The surface covered by this nanobody (VHH) lies on the multifunctional methyltransferase subunit TRM112-like protein At1g22270. It takes in the N-terminal helix, neighbouring helical segments and loops near both ends of the chain, and it mixes hydrophobic side chains with charged and polar ones.

Target sequence: MRLLTHNMLSSNIKGVANGFPLKIEVEKVVQKEVDFNIDFLKNMFYKVEWKALAEASRTMGYAELPENADAAMLESDDFLHKFHHALLELHLEEGALVCPETGRKFPVTKGIPNMLLHEDEV

Starting binder sequence: EVQLVESGGGLVQPGGSLTLSCAASGFTFGLNFAAWYRQAPGKKRELVAAIDPLGEALYMDSVKGRFTISRDNAKNSVYLQMNSLRAEDTAVYYCARFQITLRWATSWGQGTLVTVSS

All structures and outcomes here are computational predictions, assessed at the interface rather than measured. Each step compares a variant with the parent sequence, meaning the best design up to that point. Substitutions are always in the binder, and numbering runs sequentially along each chain, without an antibody scheme.

With E56->D in place, predicted binding is about the same as for the parent sequence, which is retained. This CDR2 residue rests against target R2 as either glutamate or aspartate. The shorter side chain keeps its negative charge beside the arginine, which may be why it is tolerated.

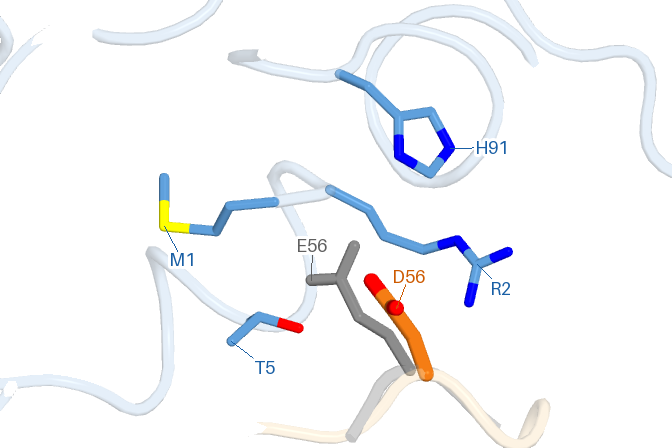
E56->D near target M1, R2, T5 and H91, with the old side chain gray, the new one orange and target residues blue. Each close-up shows one of several predicted models, with close polar atoms joined by dashes; the text follows the consensus of the predictions, so the two can differ.

Setting D52->G against the parent sequence gives the predicted advantage to the parent. D52 in CDR2 forms a salt bridge with target R2, whereas the glycine variant cannot be placed reliably on the target. Removing the side chain altogether may leave a gap and make the loop too flexible.

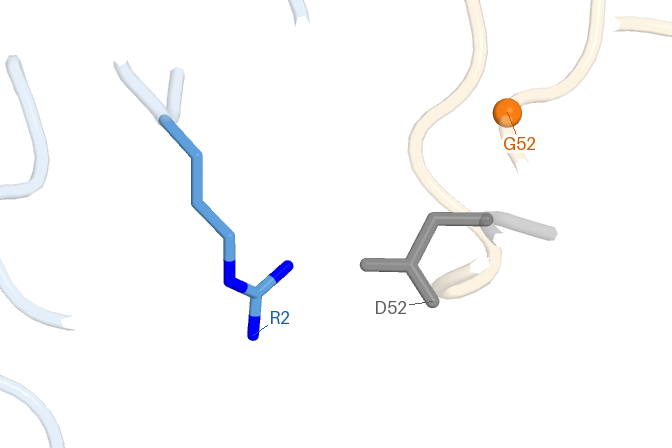
D52->G beside target R2.

The D52->R + W104->K variant is predicted to bind far worse. In the parent sequence, D52 pairs with target R2 and W104 in CDR3 has no steady partner; the variant has no dependable binding geometry. Repulsion between the new arginine and target R2 is a plausible cause, although this step does not separate the two substitutions.

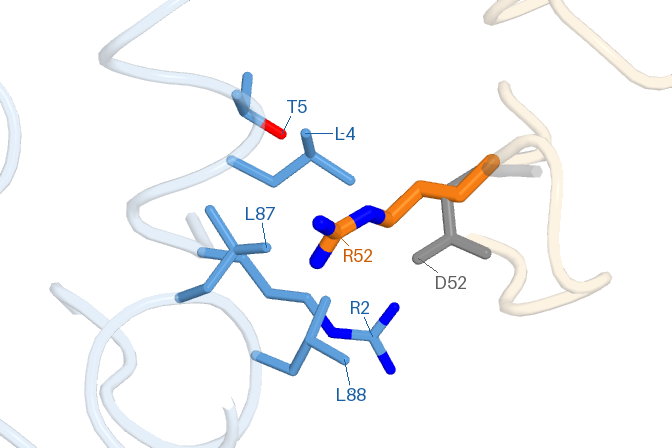
D52->R with target R2, L4, T5, L87 and L88.

Variant E56->T is classed as lowering the computed affinity. The glutamate lies against target R2, but with threonine the model of the complex is too uncertain to assign contacts. Since aspartate is tolerated here, the likely fault is the lost negative charge or the branched shape of threonine.

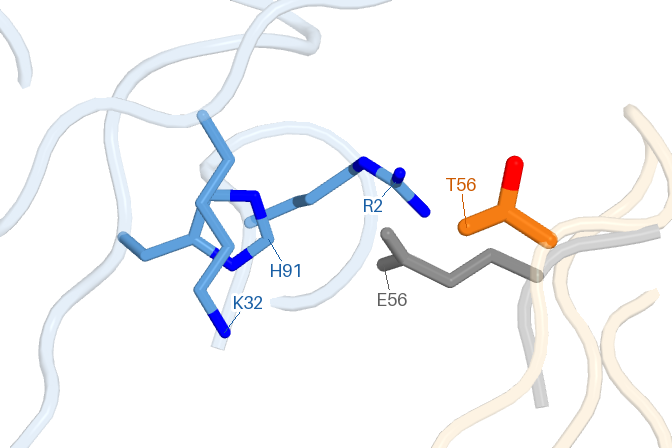
E56->T with target R2, K32 and H91.

With R103->E in place, modelled binding is weaker than for the parent sequence. R103 in CDR3 hydrogen-bonds to the backbone and side chain of target N7 and lies against target M8 and F20. The variant settles into no clear pose. Glutamate is shorter and cannot donate hydrogen bonds as arginine does, so it probably cannot fill the same role.

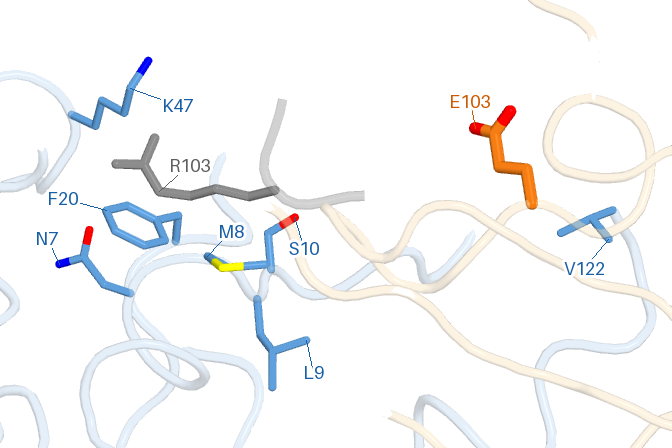
R103->E among target residues including N7, M8 and F20.

Between L54->D and the parent sequence, predicted binding favors the parent. L54 in CDR2 makes a hydrophobic contact with L88 in a target helix, and the placement of the variant is uncertain. A carboxylate would be costly to strip of water against a leucine, which may explain the loss.

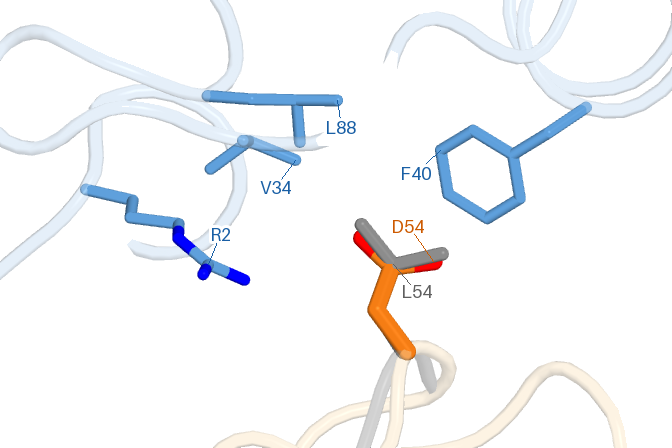
L54->D with target R2, V34, F40 and L88.

The L54->W variant is expected to bind the target less well. The leucine that meets target L88 gives way to a much larger ring system, and no trustworthy pose results. Taken with the aspartate result, this suggests that the site needs a side chain that is both nonpolar and moderate in size.

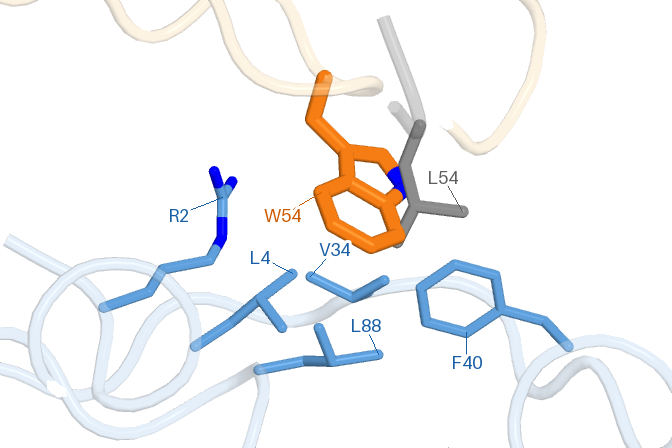
L54->W with target R2, L4, V34, F40 and L88.

Variant G30->S + Q99->D is predicted to enhance affinity and becomes the parent sequence. Neither original residue has a steady target contact. Afterwards, S30 in CDR1 only grazes target F40, and D99 in CDR3 still has no partner. The contacts do not explain the gain, and neither substitution can be credited alone.

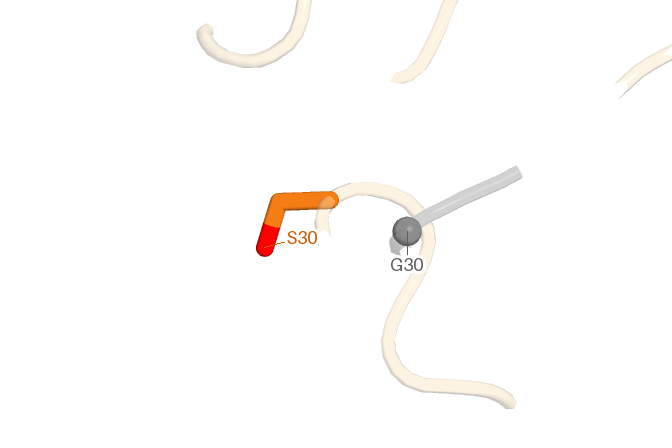
G30->S, with no target residue close enough to be drawn.

With D52->S in place, computed binding roughly matches that of the parent sequence, so D52 stays. The salt bridge to target R2 is replaced by a glancing contact with target T5. Elsewhere, binder K44 gains a salt bridge to target E119, binder L47 and L58 meet target L117 and T5 respectively, and binder F33 loses target T5. The bridge at position 52 thus appears dispensable when a small polar side chain remains, perhaps because the framework contacts compensate.

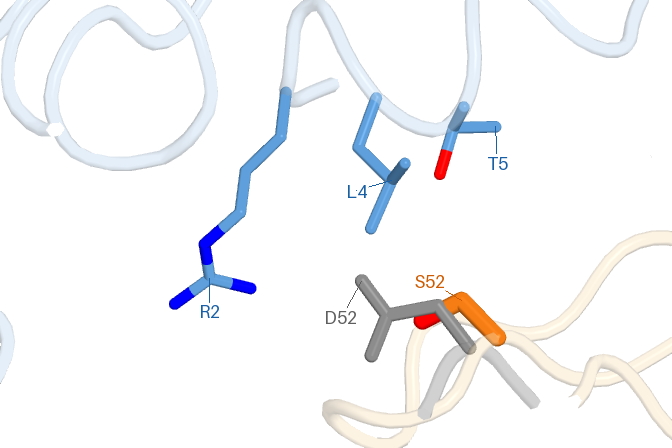
D52->S with target R2, L4 and T5.

Comparing I100->P with the parent sequence gives the parent the advantage in predicted binding. I100 in CDR3 sits against target L4, M8 and K47, while proline keeps M8 and K47 but no longer reaches L4. Reduced hydrophobic coverage of the N-terminal helix may be responsible, as may the constraint that proline puts on the loop backbone.

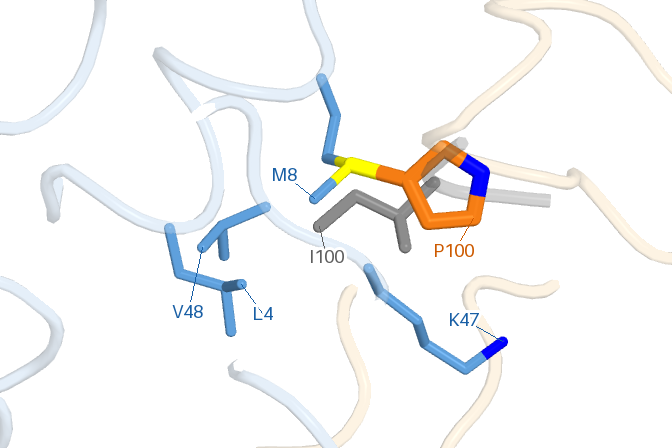
I100->P with target L4, M8, K47 and V48.

The L31->H variant binds worse in the prediction. L31 in CDR1 covers the helical target residues F40, N43 and M44. Histidine keeps F40 and N43 and adds a hydrogen bond from its backbone to target K47, but loses M44. The polar ring seems a poorer match than leucine for this largely hydrophobic patch.

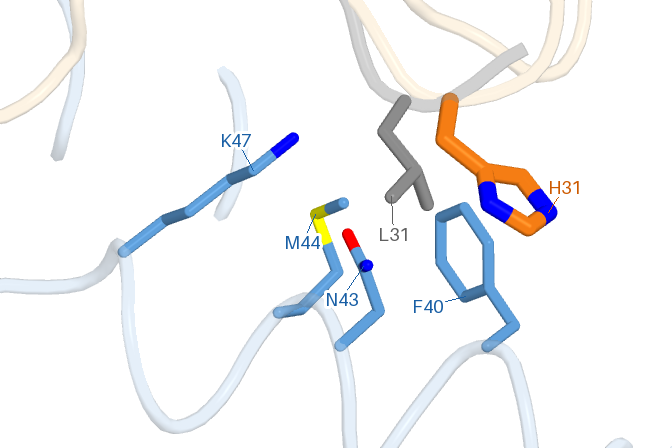
L31->H with target F40, N43, M44 and K47.

Variant P53->K is predicted to lower affinity sharply. P53 in CDR2 lies against target F40, and the lysine variant finds no well-defined position on the target. The substitution probably both loosens the loop and brings a long, charged side chain to a spot suited to a compact, nonpolar ring.

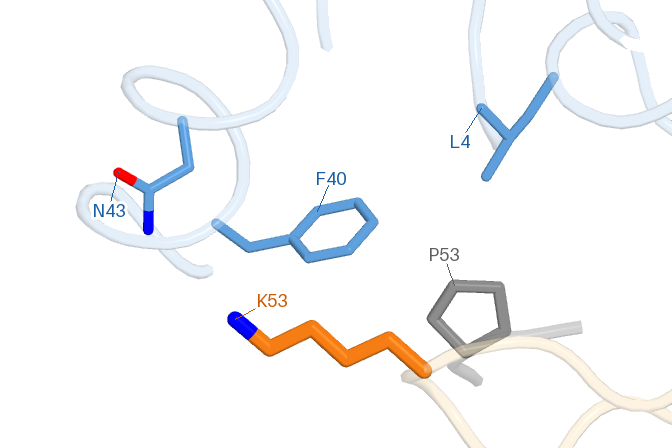
P53->K with target L4, F40 and N43.

With D99->K + R103->E in place, modelled binding is far weaker than for the parent sequence. Position 99 has no steady contact before or after, while position 103 gives up its hydrogen bonds to target N7 and its packing with target M8 and F20. The binder shifts, its I100 leaving target K47 and its T101 meeting target E49. R103->E alone is unfavorable in an earlier parent and likely contributes, but the charge reversal at position 99 may add to the loss.

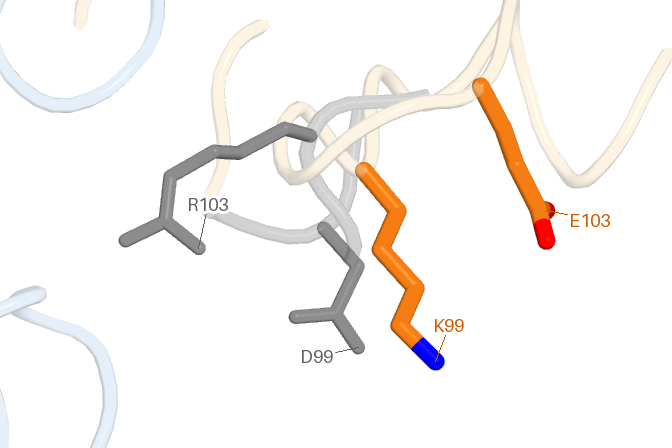
D99->K + R103->E, with no target residue near enough to be shown.

For R103->Q versus the parent sequence, the computed advantage lies with the parent. Glutamine still touches target F20 but loses target M8 and the hydrogen bonds to target N7. A new contact between binder K43 and target E119 does not make up the difference. Polarity alone seems insufficient here without the reach and guanidinium group of arginine.

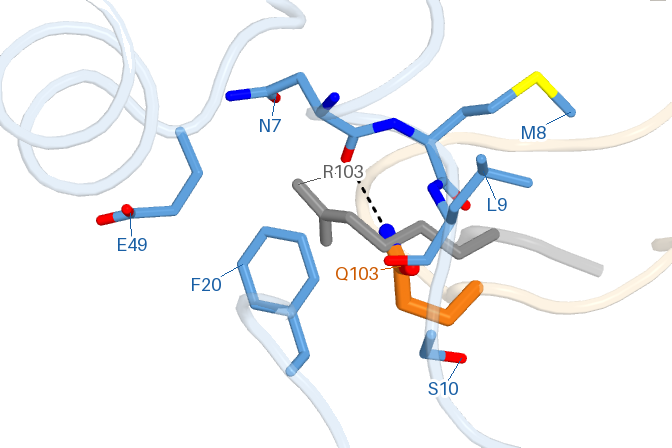
R103->Q among target residues including N7, M8 and F20.

The L31->R variant is modelled as binding more weakly. Where leucine fits against target F40, N43 and M44, arginine only brushes target D39, F40 and M44, and binder F33 loses its contact with target T5. As with histidine, a more polar side chain appears to give up useful hydrophobic packing.

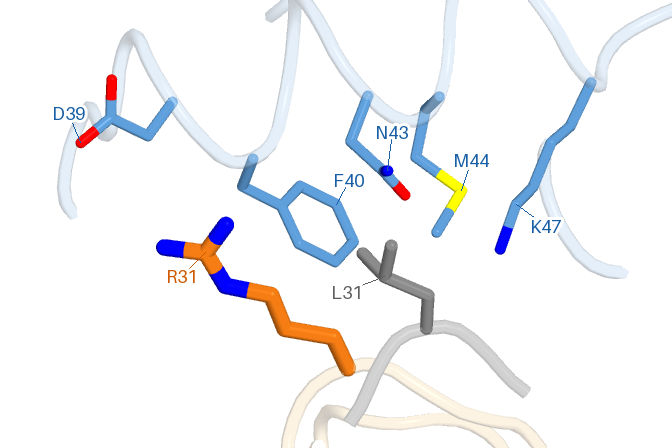
L31->R with target D39, F40, N43, M44 and K47.

Variant W104->R is classed as raising the predicted affinity and is carried forward in the parent sequence. The tryptophan makes only marginal contact with target N12, and the arginine has no steady partner, so direct contacts do not account for the gain. An indirect effect on the shape or charge of CDR3 is possible.

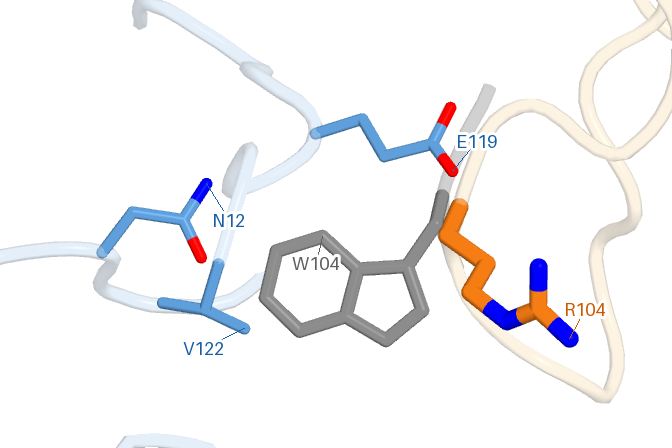
W104->R with target N12, E119 and V122.

With F33->L in place, binding is expected to be weaker than for the parent sequence. F33 in CDR1 spans target L4, T5 and M8, whereas leucine reaches only M8. Binder L31 and P53 gain contacts with target K47 and M8 respectively, and the backbone of binder R103 bonds to target S10, but binder T101 loses its hydrogen bond to the target K47 backbone. The broad aromatic ring probably covers the N-terminal helix in a way these adjustments cannot replace.

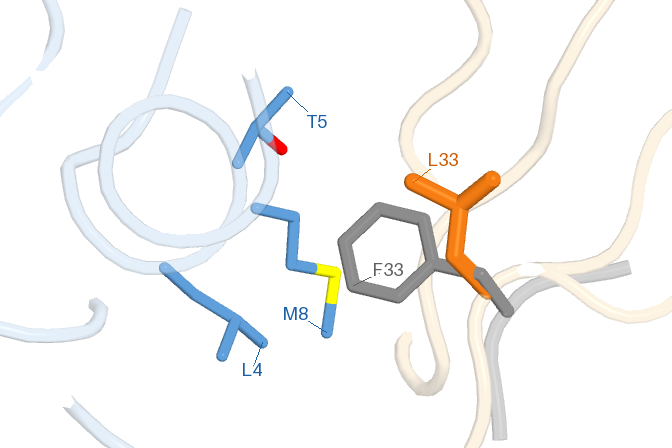
F33->L with target L4, T5 and M8.

Setting I100->W + R103->N against the parent sequence gives the parent a large predicted advantage. Position 100 keeps target K47 but trades target M8 for L4. Position 103 loses its hydrogen bond to the target N7 backbone and its packing with target M8 and F20, and merely skims target L9, S10 and N12. The pose moves, and binder T101 no longer bonds to the target K47 backbone. Added bulk at one position and lost reach at the other may both matter.

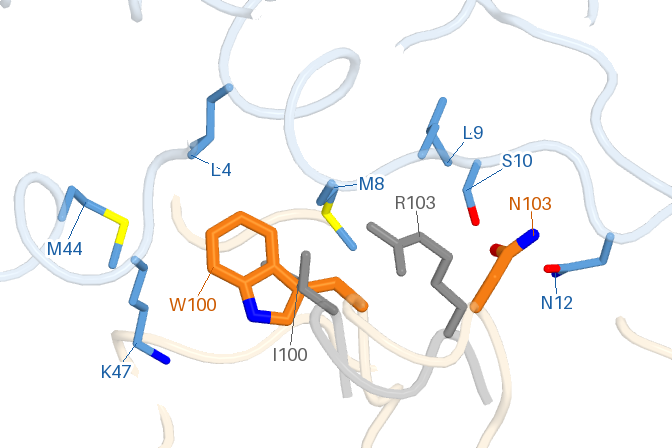
I100->W + R103->N among target residues including L4, M8, S10 and K47.

The F98->R variant is predicted to bind better and becomes the parent sequence. F98 in CDR3 lies against target M8; arginine keeps that contact and adds a salt bridge to E119 in the target's C-terminal loop. Binder K64 also gains a hydrogen bond to target T109, and binder I100 meets target M44. Arginine plausibly suits the site because its aliphatic stem can rest on methionine while its charged tip reaches the glutamate.

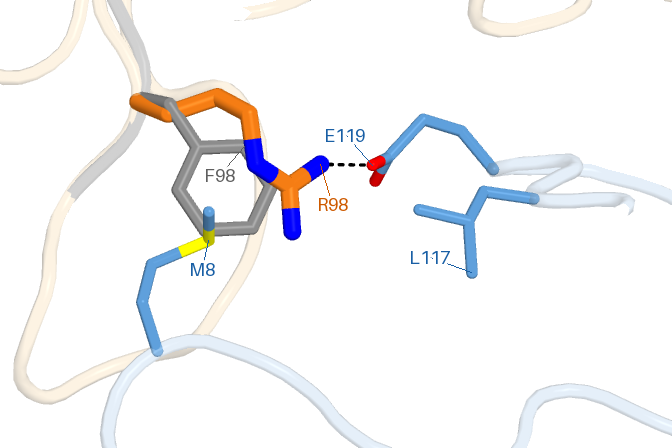
F98->R with target M8, L117 and E119.

The best design overall carries G30->S + F98->R + Q99->D + W104->R. Its predicted binding is far better than that of the starting sequence, and its interface is modelled with confidence.

Final binder sequence: EVQLVESGGGLVQPGGSLTLSCAASGFTFSLNFAAWYRQAPGKKRELVAAIDPLGEALYMDSVKGRFTISRDNAKNSVYLQMNSLRAEDTAVYYCARRDITLRRATSWGQGTLVTVSS

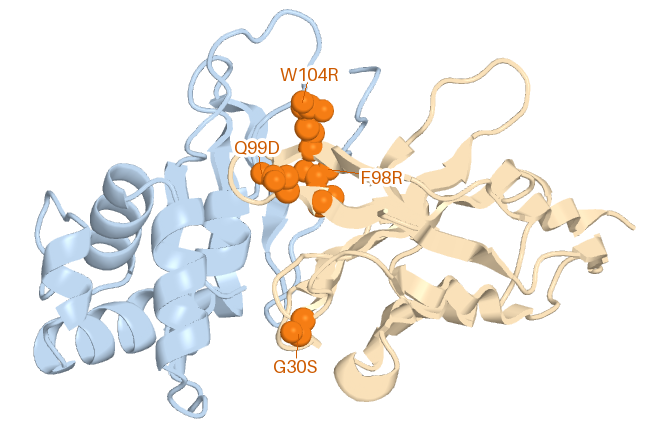
The whole final complex, with the target pale blue, the binder pale orange and side chains that differ from the start as orange spheres.

The predictions favor a binder that covers target L4, M8, F40, M44 and L88 with well-fitted nonpolar side chains: leucine at binder positions 31 and 54, phenylalanine at 33, proline at 53 and isoleucine at 100. Around this core, they favor arginine at 103 to bond with target N7 and lie against target M8 and F20, and arginine at 98 to pair with target E119. Beside target R2, either acidic residue serves at position 56, and aspartate or serine at 52. Serine at 30 with aspartate at 99, and arginine at 104, are also preferred, though without a clear basis in contacts. In the final model, framework residues Y37, D61 and K64 extend the interface through hydrogen bonds to target E119, N114 and T109 respectively, but none is varied here.

The changes that the predictions disfavor are polar or charged side chains at binder positions 31, 53 and 54, excess bulk at 54, a smaller side chain at 33, threonine at 56, proline at 100, glycine and probably arginine at 52, and every tested replacement of the arginine at 103.